Q: The target is a DUF3136 domain-containing protein from Synechococcales, with this sequence: MPQVQGQPPTIGELEAKYSLYCKAMRLLLKEGRTMEAIQRTVCWSRLEQLHICLPSRYKSPDYLYAVLKRDLR

The starting nanobody is: EVQLVESGGGLVQPGGSLRLSCAASGFDDNELYWIHWVRRAPGKGEELVARLNVFLGLTYYADSVKGRFTISADISKNTAYLQMNSLRVEDTAVYYCARSKSPSIYDVRISDIDHWGQGTLVTVSS

Predicted starting complex, target first:
Amino acid sequence: MPQVQGQPPTIGELEAKYSLYCKAMRLLLKEGRTMEAIQRTVCWSRLEQLHICLPSRYKSPDYLYAVLKRDLR
Amino acid sequence: EVQLVESGGGLVQPGGSLRLSCAASGFDDNELYWIHWVRRAPGKGEELVARLNVFLGLTYYADSVKGRFTISADISKNTAYLQMNSLRVEDTAVYYCARSKSPSIYDVRISDIDHWGQGTLVTVSS
């Protein structure tokens, strides 16, 4: 995990902020970060946690990366 | 009304520790933002001490504080923290909590700050 120091959010808190994590992924893509660099971020980890815990409601961060990367073009 | 309220400053001996808190209220939490700690020492300008984006997991620390200071945040409490360890006389300053919107991860500077707290004084002396 990066050096960010904060108490981990609950799954409910992650759900409440889902749109912000998606915006964060879009920002990382807009800035030209590689997939490998993005995979190491807190953003990726929290989106992955949402997908693992609620897979019918939230797509994997891999899927989101592919869709958002295509949409930015 | 948007507010940032710092607390936790005080007098401490060299080698000691303090934890600063920054309680935020009135902000629109639908946008990405950076939380900053900025300090102003006597005879010096403003120095960006640390910054954090909780959604990106990105941090920055000034070289003068790396390894000694840690920025963190608790989203549910709208509160950011600065843990300051191994304090030195040169850390004496007024410490400000600040926020800026995050339009780019590369463009975050003190001039991008749109909200400032009132500051909390930290004095490190024998």
């Amino acid at each position: 995990m990066p050096q960010v120091q904060g108490q981990p959010p609950t799954i409910g808190e992650l759900e409440a902020k889902y749109s912000l994590y998606c915006k964060a992924m879009r920002l990382l893509l807009k800035e030209g970060r590689t997939m490998e660099a993005i995979q190491r971020t807190v953003c990726w980890s929290r989106l992955e946690q949402l997908h693992i815990c609620l897979p019918s409601r939230y797509k994997s961060p891999d899927y989101l990366y592919a869709v958002l990367k295509r949409d930015l073009r | 009304e948007v507010q940032l309220v710092e607390s936790g400053g005080g007098l401490v001996q060299p080698g000691g520790s303090l934890r600063l808190s920054c309680a935020a209220s009135g902000f629109d939490d639908n946008e990405l933002y950076w939380i900053h700690w900025v300090r102003r020492a006597p005879g010096k300008g403003e120095e960006l001490v640390a910054r954090l984006n909780v959604f990106l997991g990105l941090t920055y620390y000034a070289d003068s504080v790396k390894g000694r200071f840690t920025i963190s945040a608790d989203i549910s409490k709208n509160t950011a923290y600065l843990q300051m360890n191994s304090l030195r006389v040169e850390d004496t300053a007024v410490y400000y909590c600040a926020r800026s919107k995050s339009p780019s991860i590369y463009d975050v500077r003190i001039s991008d700050i749109d909200h400032w707290g009132q500051g909390t004084l930290v004095t490190v002396s024998s």

A: Every structure and outcome discussed here is a computed prediction rather than a measurement.

Q: Suppose someone changes the binder's Glu31 to Leu, in CDR1. Is that an upgrade for binding?

A: No, it is a predicted downgrade, so the starting design remains the incumbent, the best so far. The binder's Glu31 forms a salt bridge with target Lys23. Leucine has no charge to offer that lysine, which may explain the loss, though the variant cannot be placed reliably on the target.

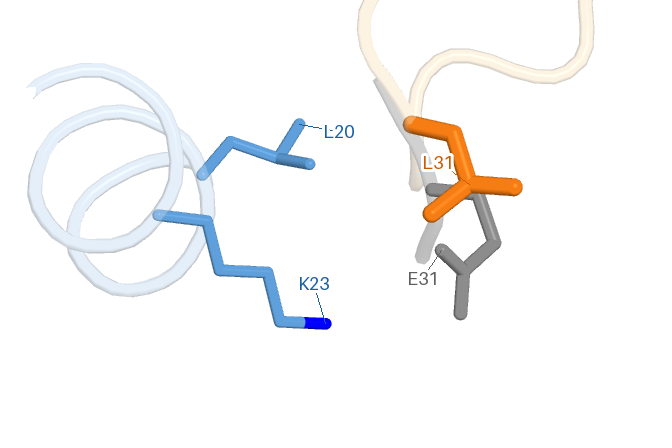
Binder Glu31 to Leu beside target Leu20 and Lys23, with the old side chain gray, the new one orange and target residues blue. Only one of the repeated predictions is pictured each time, with dashes for its possible hydrogen bonds; the description keeps to bonds found in a majority of the models.

Q: Tell me whether Phe55 to Val, in CDR2, affects how the nanobody binds.

A: It doesn't appear to: predicted binding is about the same, and the incumbent stays. Phe55 rests against target Lys17, Leu20 and Tyr21. The valine design's pose is uncertain, so contacts cannot explain why the smaller side chain is tolerated.

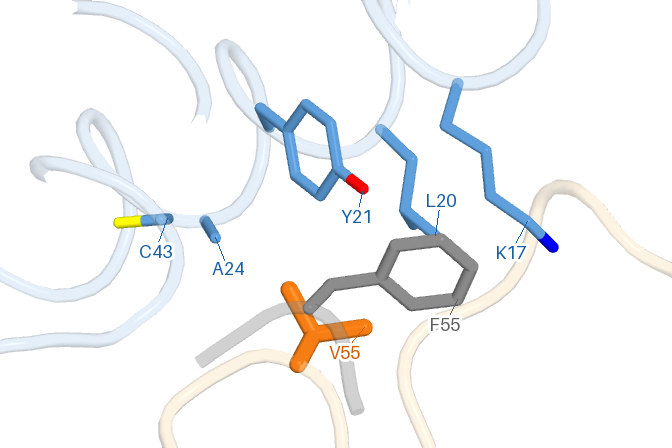
Binder Phe55 to Val, with target Lys17, Leu20, Tyr21, Ala24 and Cys43.

Q: If Val54 to Tyr is made in CDR2, does binding suffer?

A: No, predicted binding actually improves, and this design becomes the incumbent. Val54 only grazes target Val42 and Arg46, whereas tyrosine lies against Arg46 and hydrogen-bonds to it. Its longer reach and polar tip probably suit that arginine. Elsewhere, binder Ile75 meets target Lys17, while hydrogen bonds from binder Ala73 to target Gln5 and binder Ser104 to target Glu31 disappear.

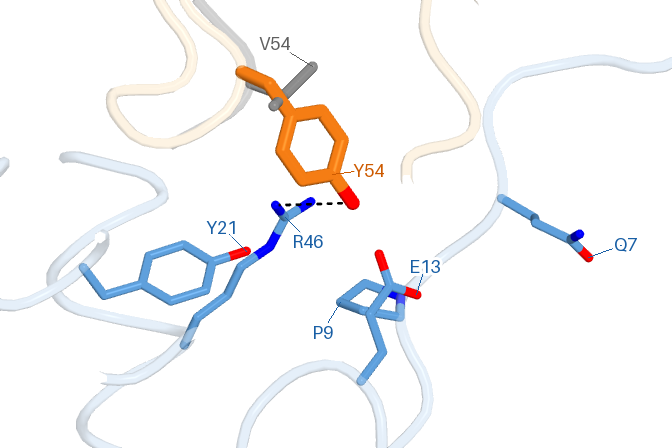
Binder Val54 to Tyr, with target Gln7, Pro9, Glu13, Tyr21 and Arg46.

Q: Suppose CDR3 takes both Pro103 to Val and Tyr106 to Arg. Is that an upgrade?

A: Yes, a predicted upgrade, and both join Tyr54 in the incumbent. Tyr106 simply leans on target Glu31, while arginine forms a salt bridge with it and a hydrogen bond to its backbone. Binder position 103 only brushes the target with either residue. The charge pairing is a plausible cause, but neither substitution is tested alone.

Binder Tyr81 and Ile105 also gain contact with target Gln5 and Leu28, respectively. The binder's Ile75 leaves target Lys17, and its own Glu31 loses the bridge to target Lys23.

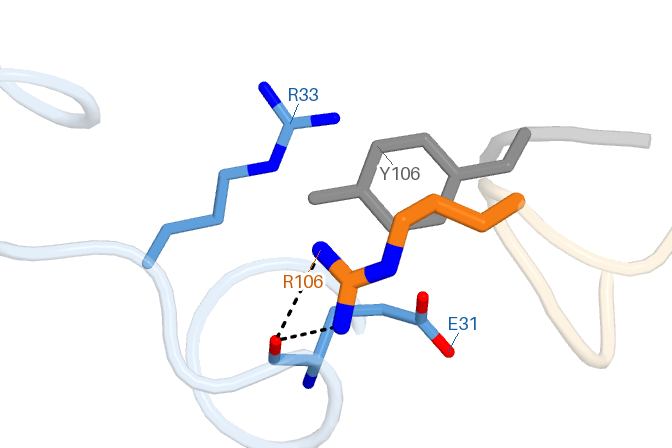
Binder Tyr106 to Arg, with target Glu31 and Arg33.

Q: Tell me whether Ile105 to Tyr, also in CDR3, affects binding.

A: It seems to: predicted binding weakens sharply, so Ile105 stays. Isoleucine nestles against target Leu27, Leu28, Glu31 and Arg33. Tyrosine keeps Glu31 and Arg33, even hydrogen-bonding to the latter, but leaves the leucines, and binder Tyr81 loses target Gln5. The new hydrogen bond apparently cannot replace the hydrophobic fit.

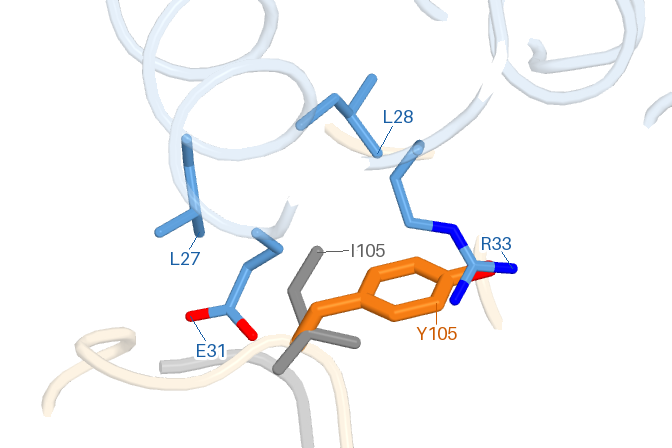
Binder Ile105 to Tyr, with target Leu27, Leu28, Glu31 and Arg33.

Q: If the binder takes Phe55 to Leu, does binding suffer?

A: No, it is expected to hold steady, and the incumbent is unchanged. Leucine keeps target Leu20 and Tyr21, trades Lys17 for Val42, and makes a backbone hydrogen bond with Cys43. Binder Tyr54 and Leu56 gain hydrophobic contacts, but the losses include Tyr54's hydrogen bond to target Arg46 and binder Asp29's salt bridge with target Lys17. These changes may roughly cancel.

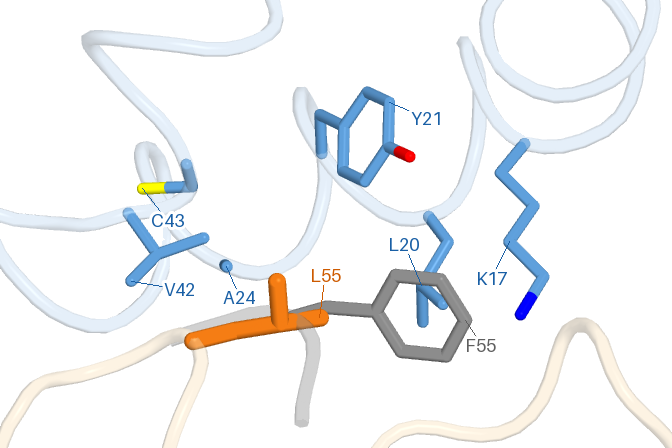
Binder Phe55 to Leu, with target Lys17, Leu20, Tyr21, Val42 and Cys43.

Q: Suppose someone changes Leu32 to Val in CDR1. Is that an upgrade?

A: No, it is modelled as a downgrade, and Leu32 is kept. Leucine sits against Leu20, Lys23 and Ala24 on a target helix. Valine touches these and Leu27 too, so the contacts alone don't explain the drop. Perhaps the shorter side chain fills the space less snugly.

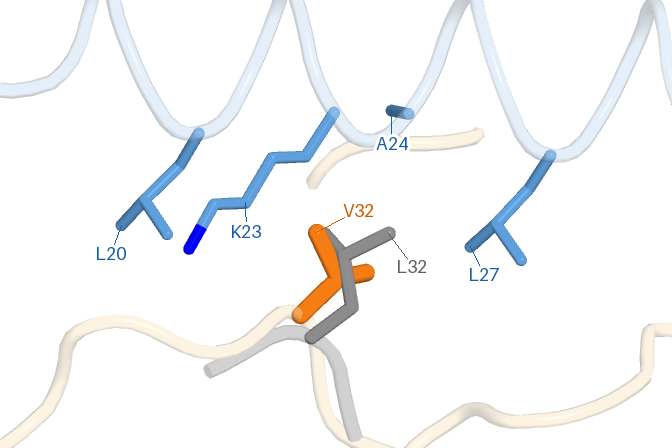
Binder Leu32 to Val, with target Leu20, Lys23, Ala24 and Leu27.

Q: Tell me whether Tyr54 to Phe together with Phe55 to Pro affects how the nanobody binds.

A: It seems to: computed binding is far weaker, and neither is kept. With no dependable pose, the cause is uncertain. Phenylalanine lacks the hydroxyl that probably links Tyr54 to target Arg46. Proline constrains the backbone and removes the aromatic ring lying against target Lys17, Leu20 and Tyr21. Either or both could be responsible.

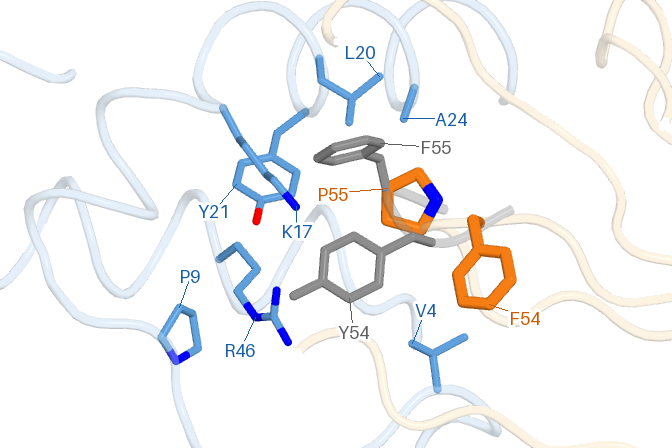
Binder Tyr54 to Phe and Phe55 to Pro, with target residues including Val4, Lys17, Leu20, Tyr21 and Arg46.

Q: If Ile105 to Asn is made in the binder, does binding suffer?

A: Yes, predicted binding suffers badly, and the incumbent stands. Asparagine is near isoleucine in size but polar, so it is probably a poor partner for target Leu27 and Leu28. Its own contacts are unknown because the design has no trustworthy placement.

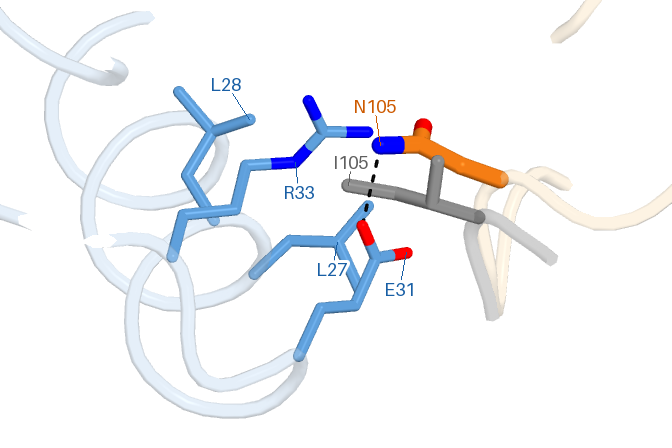
Binder Ile105 to Asn, with target Leu27, Leu28, Glu31 and Arg33.

Q: Suppose CDR2 takes Leu56 to Ile. Is that an upgrade?

A: No, the prediction is more of a wash, so Leu56 stays. Both isomers contact target Ala24 and Leu28, which seem to accept either branching pattern. Isoleucine adds a backbone hydrogen bond with target Val42, while binder Tyr81 parts from target Gln5.

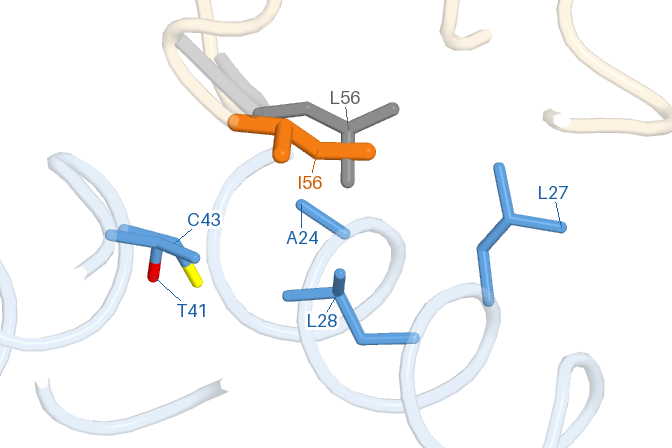
Binder Leu56 to Ile, with target Ala24, Leu27, Leu28, Thr41 and Cys43.

Q: Tell me whether Phe55 to Tyr affects how the nanobody binds.

A: It seems to: predicted binding improves, and Tyr55 enters the incumbent. The ring meets the same target residues as before, Lys17, Leu20 and Tyr21, and binder Asp29 loses its salt bridge with Lys17, so the contacts don't account for the gain. The hydroxyl may suit the polar edge of this patch, although no new hydrogen bond appears.

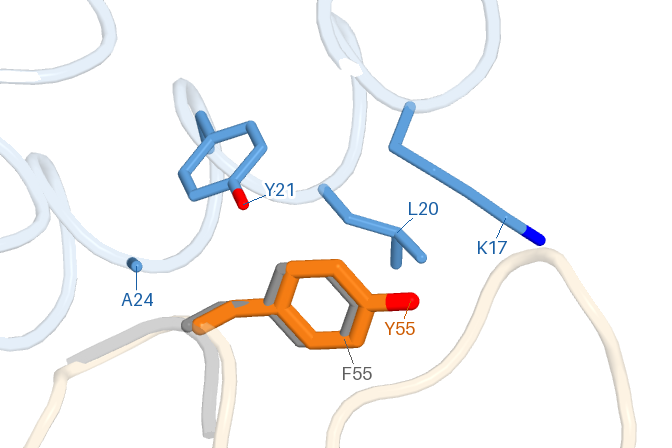
Binder Phe55 to Tyr, with target Lys17, Leu20, Tyr21 and Ala24.

Q: If the binder takes both Leu32 to Tyr and Ile105 to Lys, does binding suffer?

A: Yes, it is expected to suffer greatly, and both are dropped. Tyrosine may crowd the spot where Leu32 meets target Leu20, Lys23 and Ala24, while lysine would bring a charge toward target Leu27 and Leu28. No reliable pose emerges, and the two effects cannot be separated.

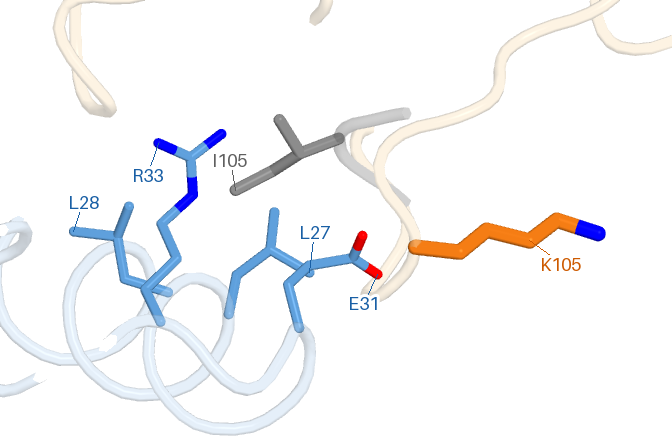
Binder Ile105 to Lys, with the variant laid onto the earlier design's pose beside target Leu27, Leu28, Glu31 and Arg33.

Q: Suppose someone changes Leu52 to Phe in CDR2. Is that an upgrade?

A: Yes, a computed upgrade, making this design the incumbent. Neither residue touches the target consistently, so direct contacts offer no explanation. The larger ring might support the loop carrying binder Tyr54, Tyr55 and Leu56, but that is conjecture.

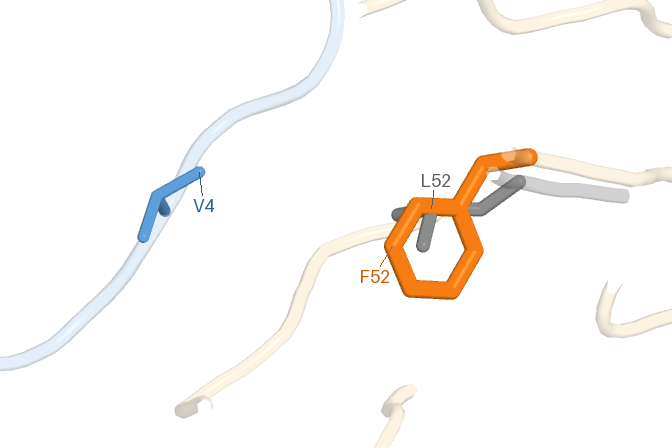
Binder Leu52 to Phe, with target Val4.

Q: Tell me whether Leu32 to Val affects binding when made in this incumbent.

A: It seems to: modelled binding weakens greatly, and Leu32 stays. This time valine holds only target Leu20, giving up Lys23 and Ala24. Binder Leu56 also loses target Leu27, though binder Glu31 regains its bridge to target Lys23. Both valine designs suggest that leucine's length fits this helix better.

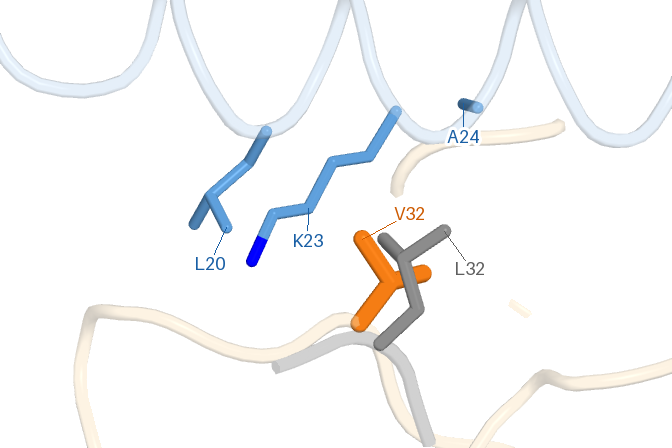
Binder Leu32 to Val, with target Leu20, Lys23 and Ala24.

Q: If Tyr55 to Trp is made in the binder, does binding suffer?

A: Yes, predicted binding suffers heavily, so Tyr55 remains. Tryptophan keeps target Leu20 and Tyr21 and adds a backbone hydrogen bond with Cys43, but loses Lys17. Binder Tyr54 also stops resting against target Arg46, which suggests that the bulkier ring shifts the loop.

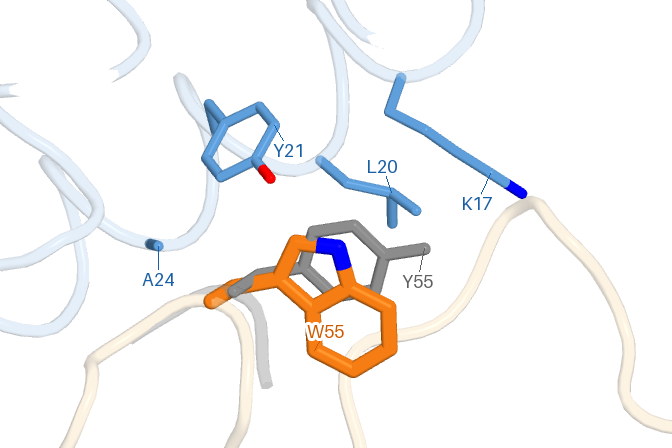
Binder Tyr55 to Trp, with target Lys17, Leu20, Tyr21 and Ala24.

Q: Suppose the substitution is Tyr55 to Thr instead. Is that an upgrade?

A: No, a predicted downgrade, and the incumbent holds. Threonine touches target Tyr21 and Cys43, bonding to the latter's backbone, but loses Lys17 and Leu20, probably for lack of reach. Binder Tyr54 shifts its packing from target Arg46 to Val42. Gains elsewhere, binder Phe52 against target Pro2 and binder Glu31 bridging to target Lys23, apparently don't compensate.

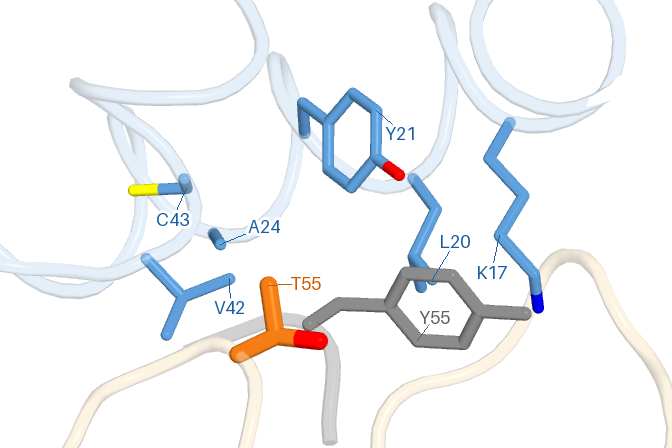
Binder Tyr55 to Thr, with target Lys17, Leu20, Tyr21, Val42 and Cys43.

Q: Tell me whether Ile105 to Gly affects how the nanobody binds.

A: It seems to: computed binding falls steeply, and Ile105 is retained. Isoleucine covers target Leu27, Leu28 and Glu31, whereas glycine makes no lasting contact and may loosen CDR3. Binder Leu56 also loses target Leu27. Binder Leu58 reaches target Arg33 and binder Glu31 pairs with target Lys23, but the lost hydrophobic packing seems to matter more.

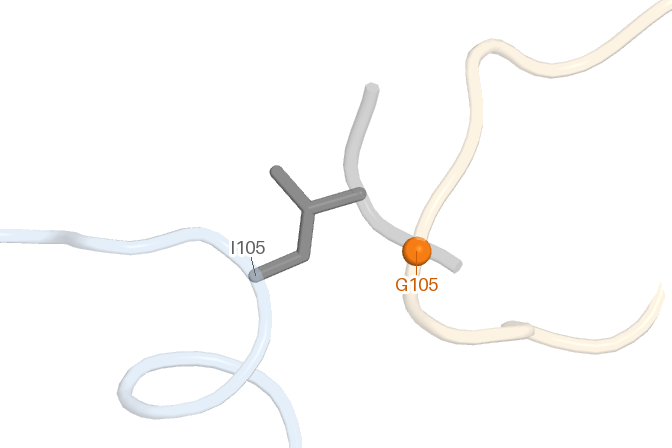
Binder Ile105 to Gly, with the old binder laid onto the new pose.

Q: Which design ranks best overall?

A: The one combining Leu52 to Phe, Val54 to Tyr, Phe55 to Tyr, Pro103 to Val and Tyr106 to Arg. It is predicted to bind far better than the start, with a confidently modelled interface. Its sequence is: EVQLVESGGGLVQPGGSLRLSCAASGFDDNELYWIHWVRRAPGKGEELVARFNYYLGLTYYADSVKGRFTISADISKNTAYLQMNSLRVEDTAVYYCARSKSVSIRDVRISDIDHWGQGTLVTVSS

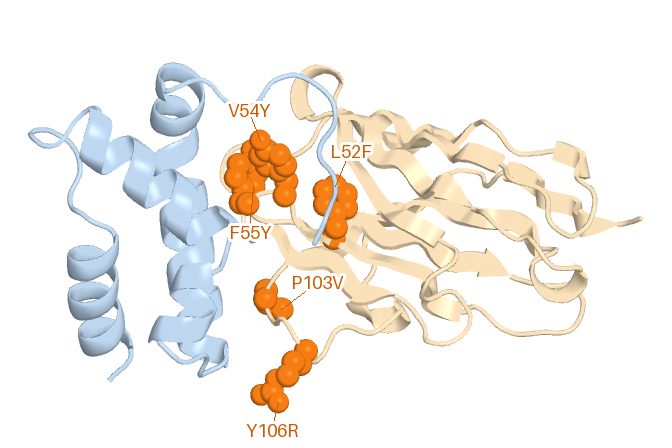
The whole final complex, with the target pale blue, the binder pale orange and side chains that differ from the start as orange spheres.

Q: What does this target want from a binder?

A: The predictions favor well-fitted hydrophobic side chains along the target's helical face from Leu20 to Leu28, supplied by binder Leu32, Tyr55, Leu56 and Ile105. Position 105 prefers isoleucine to every replacement tried, 32 prefers leucine to valine, and 56 accepts leucine or isoleucine. Tyrosine does best at 55, though a ring alone is no advantage, since valine and leucine roughly match phenylalanine.

Around that core, they favor polar partners for charged residues: binder Tyr54 at target Arg46, and binder Arg106, tested only alongside Val103, at target Glu31. Binder Phe52 is favored for unclear reasons. Framework residues also hold the target's Gln3 and Gln5, but no substitution probes them.

The predictions disfavor tyrosine, asparagine or glycine at binder position 105, tryptophan or threonine in place of Tyr55, and leucine at 31, as well as Phe54 paired with Pro55 and Tyr32 paired with Lys105. Above all, they favor keeping the helix covered over trading that packing for an extra hydrogen bond or salt bridge.